# Side-chain preferences of a nanobody designed against an archaeal Lrp/AsnC regulator

The target is an archaeal transcriptional regulator of the Lrp/AsnC family, possibly a single domain of it. Its binding site combines a helical surface with a neighbouring β-strand.

Target sequence: MYEAYLQRREAGSTAIGFVLIGTHPTKEKEVYHALLAIKEVVELYPLFGEYDLIAKVEASDYDTIGEIVVSKIRAIEGVRATKTLARMAF

The binder is a nanobody (VHH) of 118 residues.

Starting sequence: ELQLVESGGGLVQAGGSLTVSCAASGFTDGRIDDGWSRQAPGKERELVAYISDSGETDYEDTVKGRFTISRDNAKNTLYLQMNSLKPEDTAMYYCARYIQGFPIRKYWGQGTQVTVSG

The predicted pose of the binder on its target:
Amino acid sequence: MYEAYLQRREAGSTAIGFVLIGTHPTKEKEVYHALLAIKEVVELYPLFGEYDLIAKVEASDYDTIGEIVVSKIRAIEGVRATKTLARMAF
Amino acid sequence: ELQLVESGGGLVQAGGSLTVSCAASGFTDGRIDDGWSRQAPGKERELVAYISDSGETDYEDTVKGRFTISRDNAKNTLYLQMNSLKPEDTAMYYCARYIQGFPIRKYWGQGTQVTVSG
């Protein structure tokens, strides 16, 4: 268990979500570049398989993460599918 | 620690030209891609120019042919030459550095304002 890490998170919480992103085959570069522009997308993980990318999204709360997914990520031309995995805060 | 500082923004008339610069400091090991993004009031930040570690470039469609990204590795400085400027190019311009790896990590500068009048 990450006691020191959890204590720091309790003092100044930031919500973290991981978003699996599937792209249309001809739009991978365009989706990648659009994701790079989103401020709240702090890390990207290239994948092989059903999904093409994982984006680590940081925001003030989980409602804001949901808004980013719907209004910014899903709005990118070439995003075929998303699946959001929220990180639990203890 | 990697730091990015933009400069060169200002007021320019439509049809004019402007170069913005981004000085990078701090040590970074690995492959580095760089880019310029812009954000107009009330709009989403958008990537307008990208340069890969090998020097390959890519541009957003509305700036292609007018904007040129370049990098001086000896000075650790990124440039954006903007020609044929239009009022819709008015925005805060941010440089970004993308450290390739697993994950890809990005670092932003603080931005420089470009205002195109007329």

Numbering is sequential along each chain and follows no antibody scheme. The site comprises the target's helical residues K29, Y32, H33, L36, A37 and K72, the strand from V42 to P46, and loop residues K39, V41 and L47. All structures and outcomes here are predictions, untested by experiment. Each mutant is made from, and compared with, the best design so far, called the incumbent.

## 1. P103M

For P103M, predicted binding to the target is lower. In the incumbent, this CDR3 proline rests against target E43 and Y45, whereas the mutant has no reliably modelled pose. Proline restricts the backbone, so a flexible methionine may hold the loop less firmly in shape.

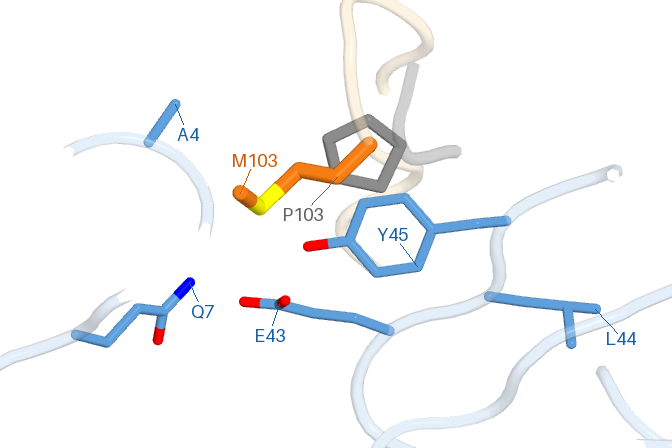
P103M near target E43, L44 and Y45, with the old side chain gray, the new one orange and target residues blue. Dashes in these pictures mark polar contacts in a single prediction; the discussion ignores those that don't recur across predictions.

## 2. R105N

Modelling of R105N indicates impaired binding. R105, in CDR3, lies against target E43 and forms a salt bridge with it. Asparagine is shorter and uncharged, so losing this pairing is a likely cause, although the mutant's placement is uncertain.

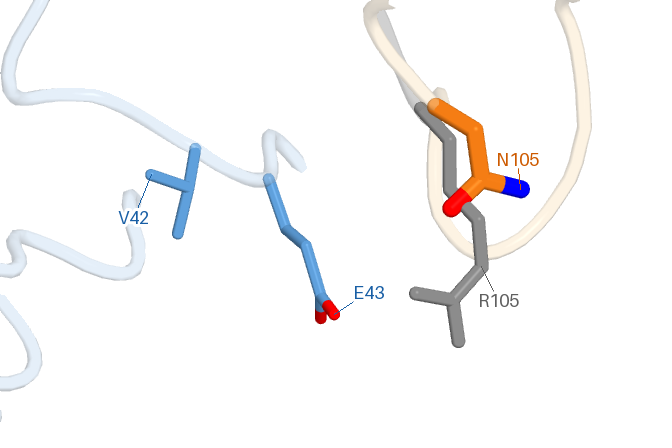
R105N beside target V42 and E43.

## 3. I104V

In the computational screen, I104V is predicted to leave binding about unchanged. Valine keeps this CDR3 position's backbone hydrogen bond to target L44 but loses the packing against Y32 and P46. Those side-chain contacts appear dispensable, though the mutation is not carried forward.

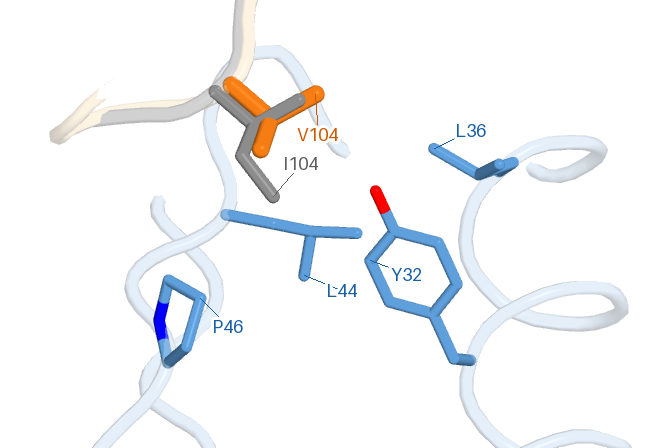
I104V among target Y32, L36, L44 and P46.

## 4. Q100Y and P103L

With Q100Y and P103L together, computed binding is lower. In CDR3, Q100 only grazes target Y32, while P103 meets E43 and Y45. The mutant cannot be placed with confidence. Removing the proline is a plausible cause, given P103M, but neither mutation is isolated.

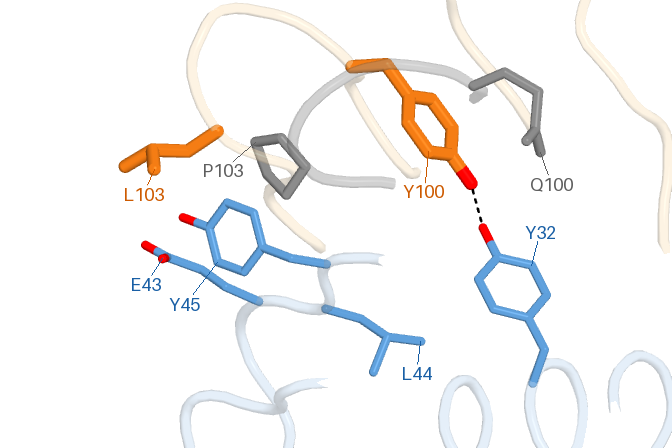
Q100Y and P103L with target Y32, E43, L44 and Y45.

## 5. G101P

The model reports impaired binding for G101P. This CDR3 glycine makes only marginal contact with target P46, and the mutant's pose is unresolved, so contacts do not explain the result. The loop may need a backbone conformation that proline cannot adopt.

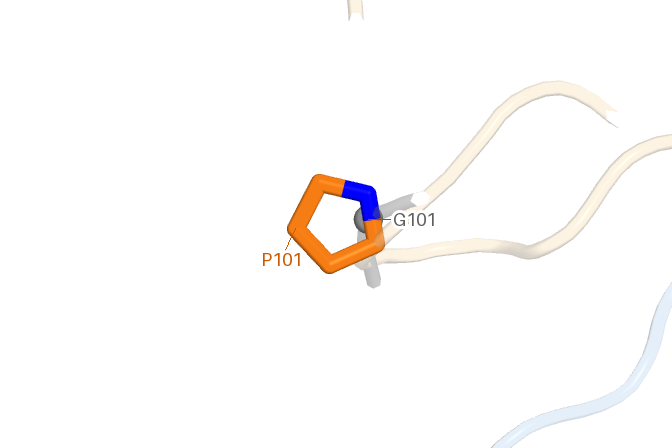
G101P, with no target residue close enough to be drawn.

## 6. Y98D and K106R

Y98D combined with K106R is predicted to weaken binding. In the incumbent's CDR3, Y98 covers target L36, and K106 hydrogen-bonds to the backbone of target L36, I38 and V41. No dependable pose emerges for the mutant. Aspartate should suit a leucine neighbour poorly, but the bulkier arginine could also contribute.

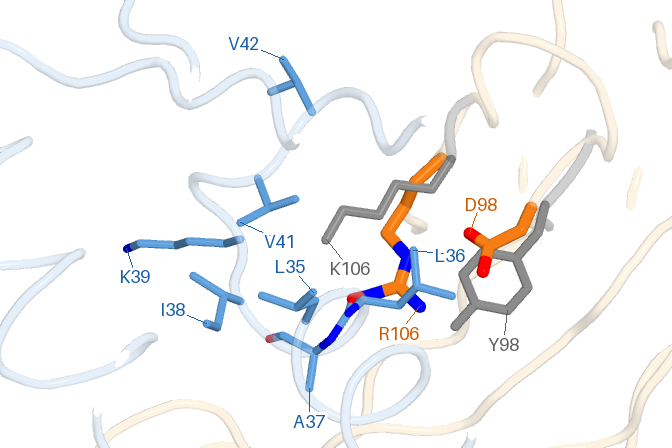
Y98D and K106R near target L36, I38, V41 and V42.

## 7. F102V

For F102V, expected binding is lower. The phenylalanine ring in CDR3 lies on target Y45 and P46. The mutant's contacts are uncertain, but a small, branched valine probably cannot cover these two rings as a broad aromatic face does.

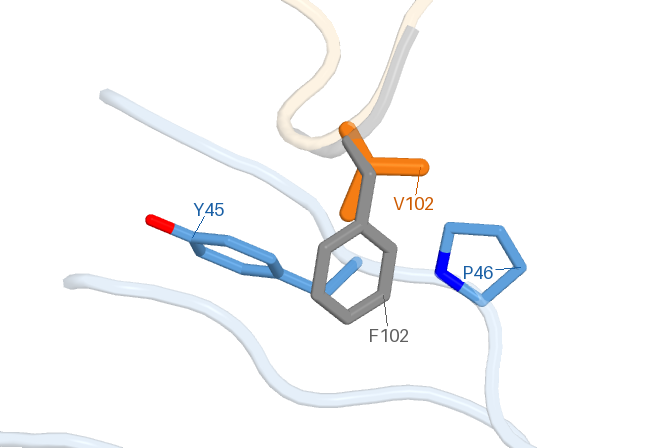
F102V beside target Y45 and P46.

## 8. D58E and Q100Y

Modelling of D58E with Q100Y gives impaired binding. D58, in CDR2, forms a salt bridge with target K29 and touches H33, while Q100 brushes Y32. Glutamate keeps the charge but may reach too far. Without a trustworthy pose or either single mutant, the cause remains open.

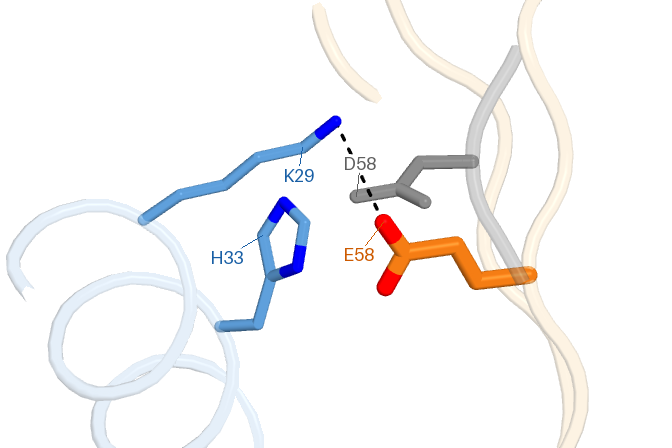
D58E beside target K29 and H33.

## 9. Y98V

The screen predicts that Y98V weakens binding, and it yields no convincing pose. Valine is hydrophobic but may be too short to reach target L36 as tyrosine does. This single mutation also suggests that losing Y98 could account for the result of mutant 6.

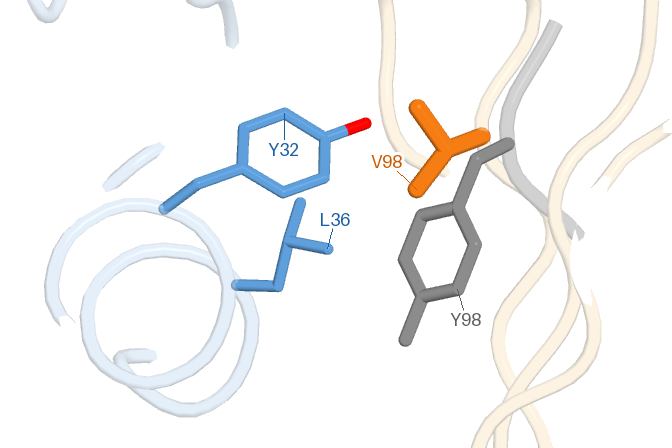
Y98V near target Y32 and L36.

## 10. Y50N

For Y50N, modelled binding is lower. Y50, in CDR2, sits against H33 and L36 on the target helix. The mutant is not reliably positioned, but a small polar amide presumably offers too little surface to replace the ring.

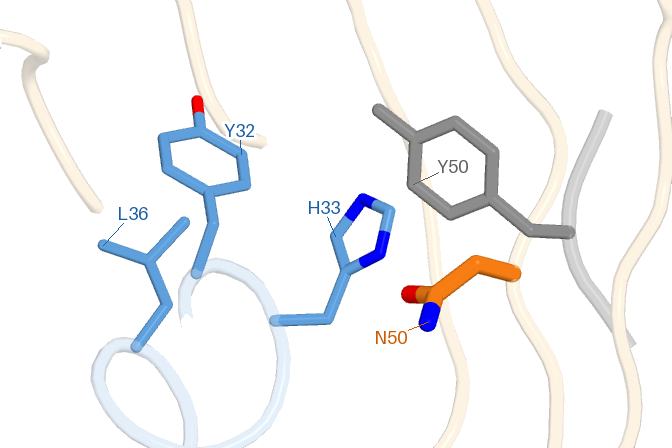
Y50N near target Y32, H33 and L36.

## 11. Y50Q

The prediction for Y50Q is impaired binding, again without a settled pose. Lengthening the amide side chain by one carbon does not compensate for the tyrosine, which suggests that target H33 and L36 favour a broad ring.

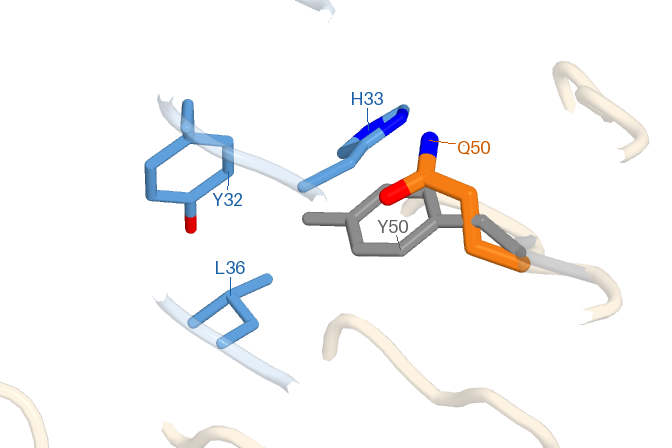
Y50Q laid onto the incumbent's pose, with target Y32, H33 and L36.

## 12. I104M

I104M is predicted to weaken binding. I104 contacts target Y32 and P46 and pairs with the L44 backbone, whereas methionine's contacts cannot be assigned. Since valine is tolerated, the position may prefer β-branching, which favours the extended backbone used in strand pairing.

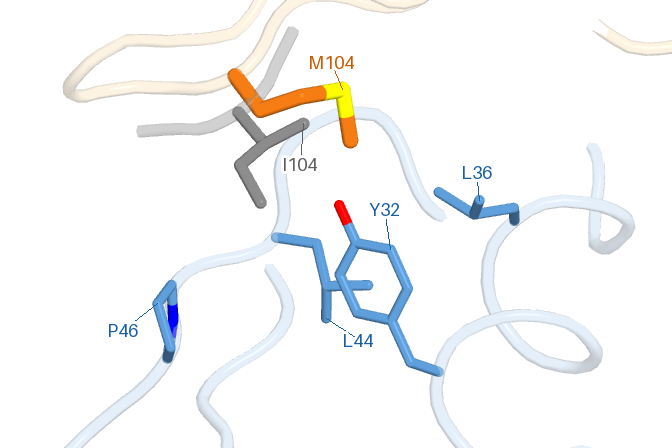
I104M among target Y32, L36, L44 and P46.

## 13. Q100L and P103M

For Q100L with P103M, computed binding is lower. The mutations alter a glancing contact with target Y32 and the proline's seat on E43 and Y45, leaving the pose uncertain. P103M is unfavourable alone, and leucine at position 100 does not rescue it.

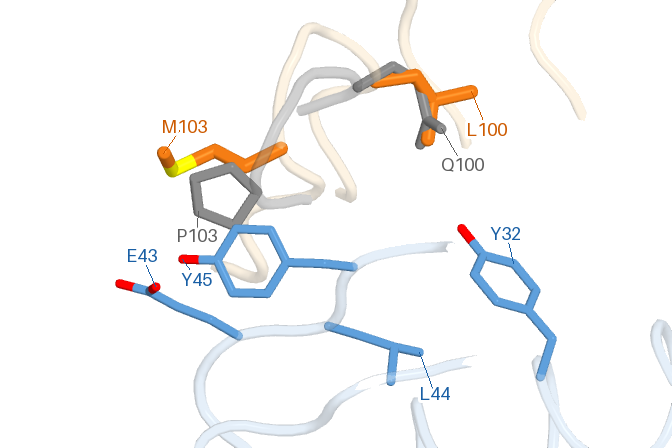
Q100L and P103M with target Y32, E43, L44 and Y45.

## 14. Y50V and P103N

The model indicates impaired binding for Y50V with P103N. The binder gives up both the ring facing target H33 and L36 and the proline facing E43 and Y45, and no clear pose results. Both positions are sensitive individually, so either mutation could be responsible.

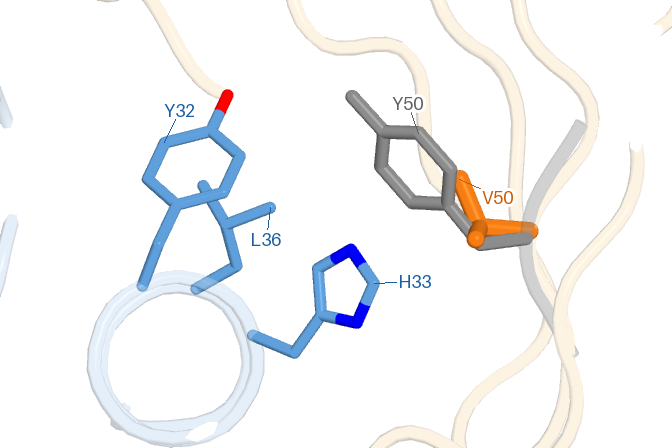
Y50V laid onto the incumbent's pose, with target Y32, H33 and L36.

## 15. F102W

In the screen, F102W is predicted to strengthen binding greatly. Tryptophan keeps the packing against target Y45 and P46 and adds a hydrogen bond to the P46 backbone. Its larger ring system and NH donor probably explain the gain, consistent with the loss on shrinking to valine. This mutant becomes the incumbent.

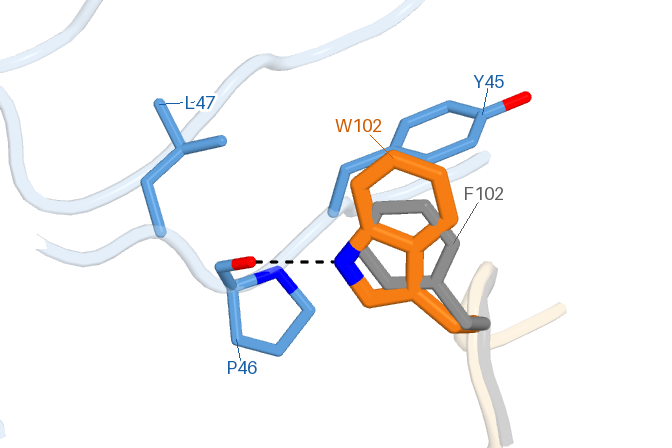
F102W beside target Y45, P46 and L47.

## 16. K106F

For K106F, predicted binding is higher. Lysine's hydrogen bonds to the backbone of target L36, I38 and V41 give way to packing against L36, V41, V42 and L44, plus a backbone-to-backbone hydrogen bond with V42. Binder Y98 also gains a hydrogen bond to the target L36 backbone. This nonpolar patch between helix and strand seems better served by a hydrophobic side chain than by a charged one. K106F joins F102W in the incumbent.

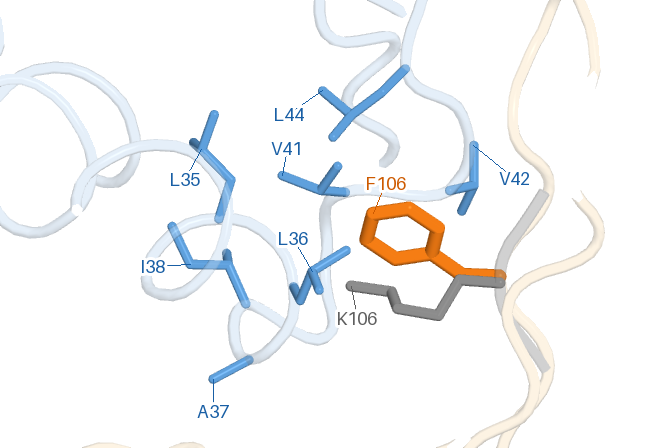
K106F among target L36, I38, V41, V42 and L44.

## 17. D29S and F106I

Modelling of D29S with F106I indicates improved binding. Isoleucine retains phenylalanine's contacts with target L36, V41, V42 and L44, including the V42 backbone bond. Binder position 29, in CDR1, has no stable target contact before or after. Elsewhere, binder R45 loses its contact with target K39, and Y98 loses its hydrogen bond to target L36.

These contacts do not explain the gain. A β-branched isoleucine might suit the strand pairing, or serine might act indirectly, but neither can be credited alone. Both are carried forward.

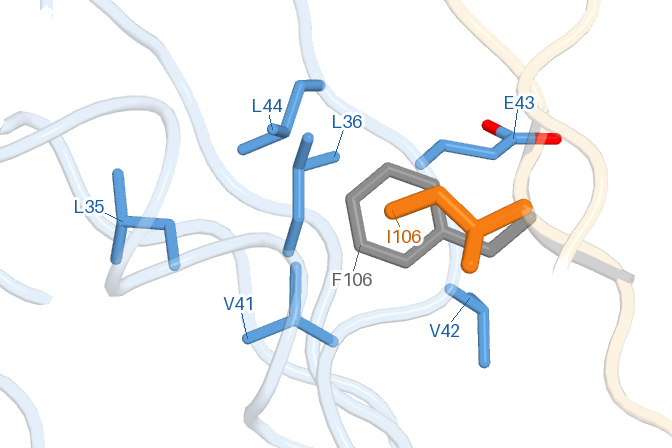
F106I among target L36, V41, V42 and L44.

## 18. R105E and I106Q

R105E with I106Q is predicted to weaken binding severely, and the mutant has no credible pose. Glutamate replaces the salt-bridge partner of target E43 with a like charge, while glutamine brings a polar amide to the position facing L36, V41, V42 and L44. Repulsion and poorer hydrophobic packing may both contribute. The incumbent is retained.

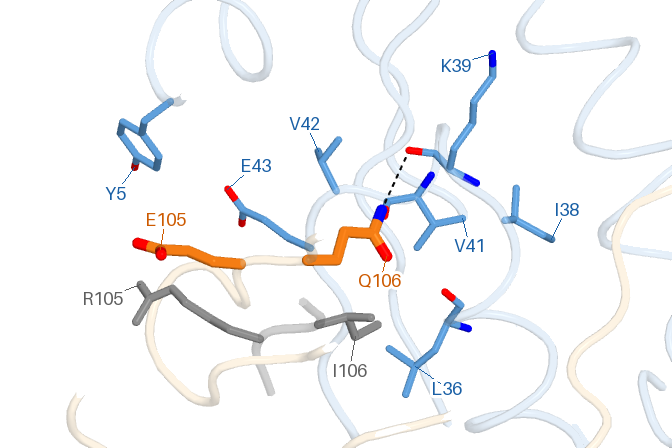
R105E and I106Q near target L36, V41, V42 and E43.

## The resulting design and the target's preferences

The best design overall is mutant 17, which differs from the start by D29S, F102W and K106I. Its predicted binding is far better than that of the start, and its interface is modelled with confidence.

Final sequence: ELQLVESGGGLVQAGGSLTVSCAASGFTSGRIDDGWSRQAPGKERELVAYISDSGETDYEDTVKGRFTISRDNAKNTLYLQMNSLKPEDTAMYYCARYIQGWPIRIYWGQGTQVTVSG

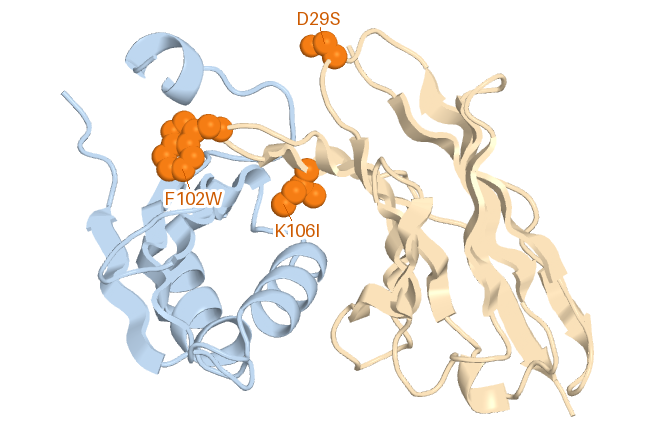
The whole final complex, with the target pale blue, the binder pale orange and the side chains that differ from the start as orange spheres.

The predictions favour a CDR3 that runs along the target strand, with backbone hydrogen bonds from binder positions 104 and 106 to target L44 and V42. Position 102 does best with tryptophan, which in the final model covers target Y45, P46 and L47, although its hydrogen bond to P46 is no longer evident. The preferred residues that follow are proline at 103, isoleucine or valine at 104, arginine at 105 opposite target E43, and a hydrophobic isoleucine or phenylalanine at 106.

Against the target helix, the predictions favour keeping binder Y50 on H33 and L36, and binder Y98 on L36. The modelled interface also includes salt bridges from binder D58 and E44 to target K29 and K72, and packing of binder L47 and W108 against target H33 and A37, respectively, though no mutant isolates these contributions.

The changes to avoid, on this computed evidence, are smaller residues in place of the aromatics at 50, 98 and 102, proline at 101, loss of proline at 103, methionine at 104, and removal of the positive charge at 105. Polar side chains at 106 are probably also a poor match for this site.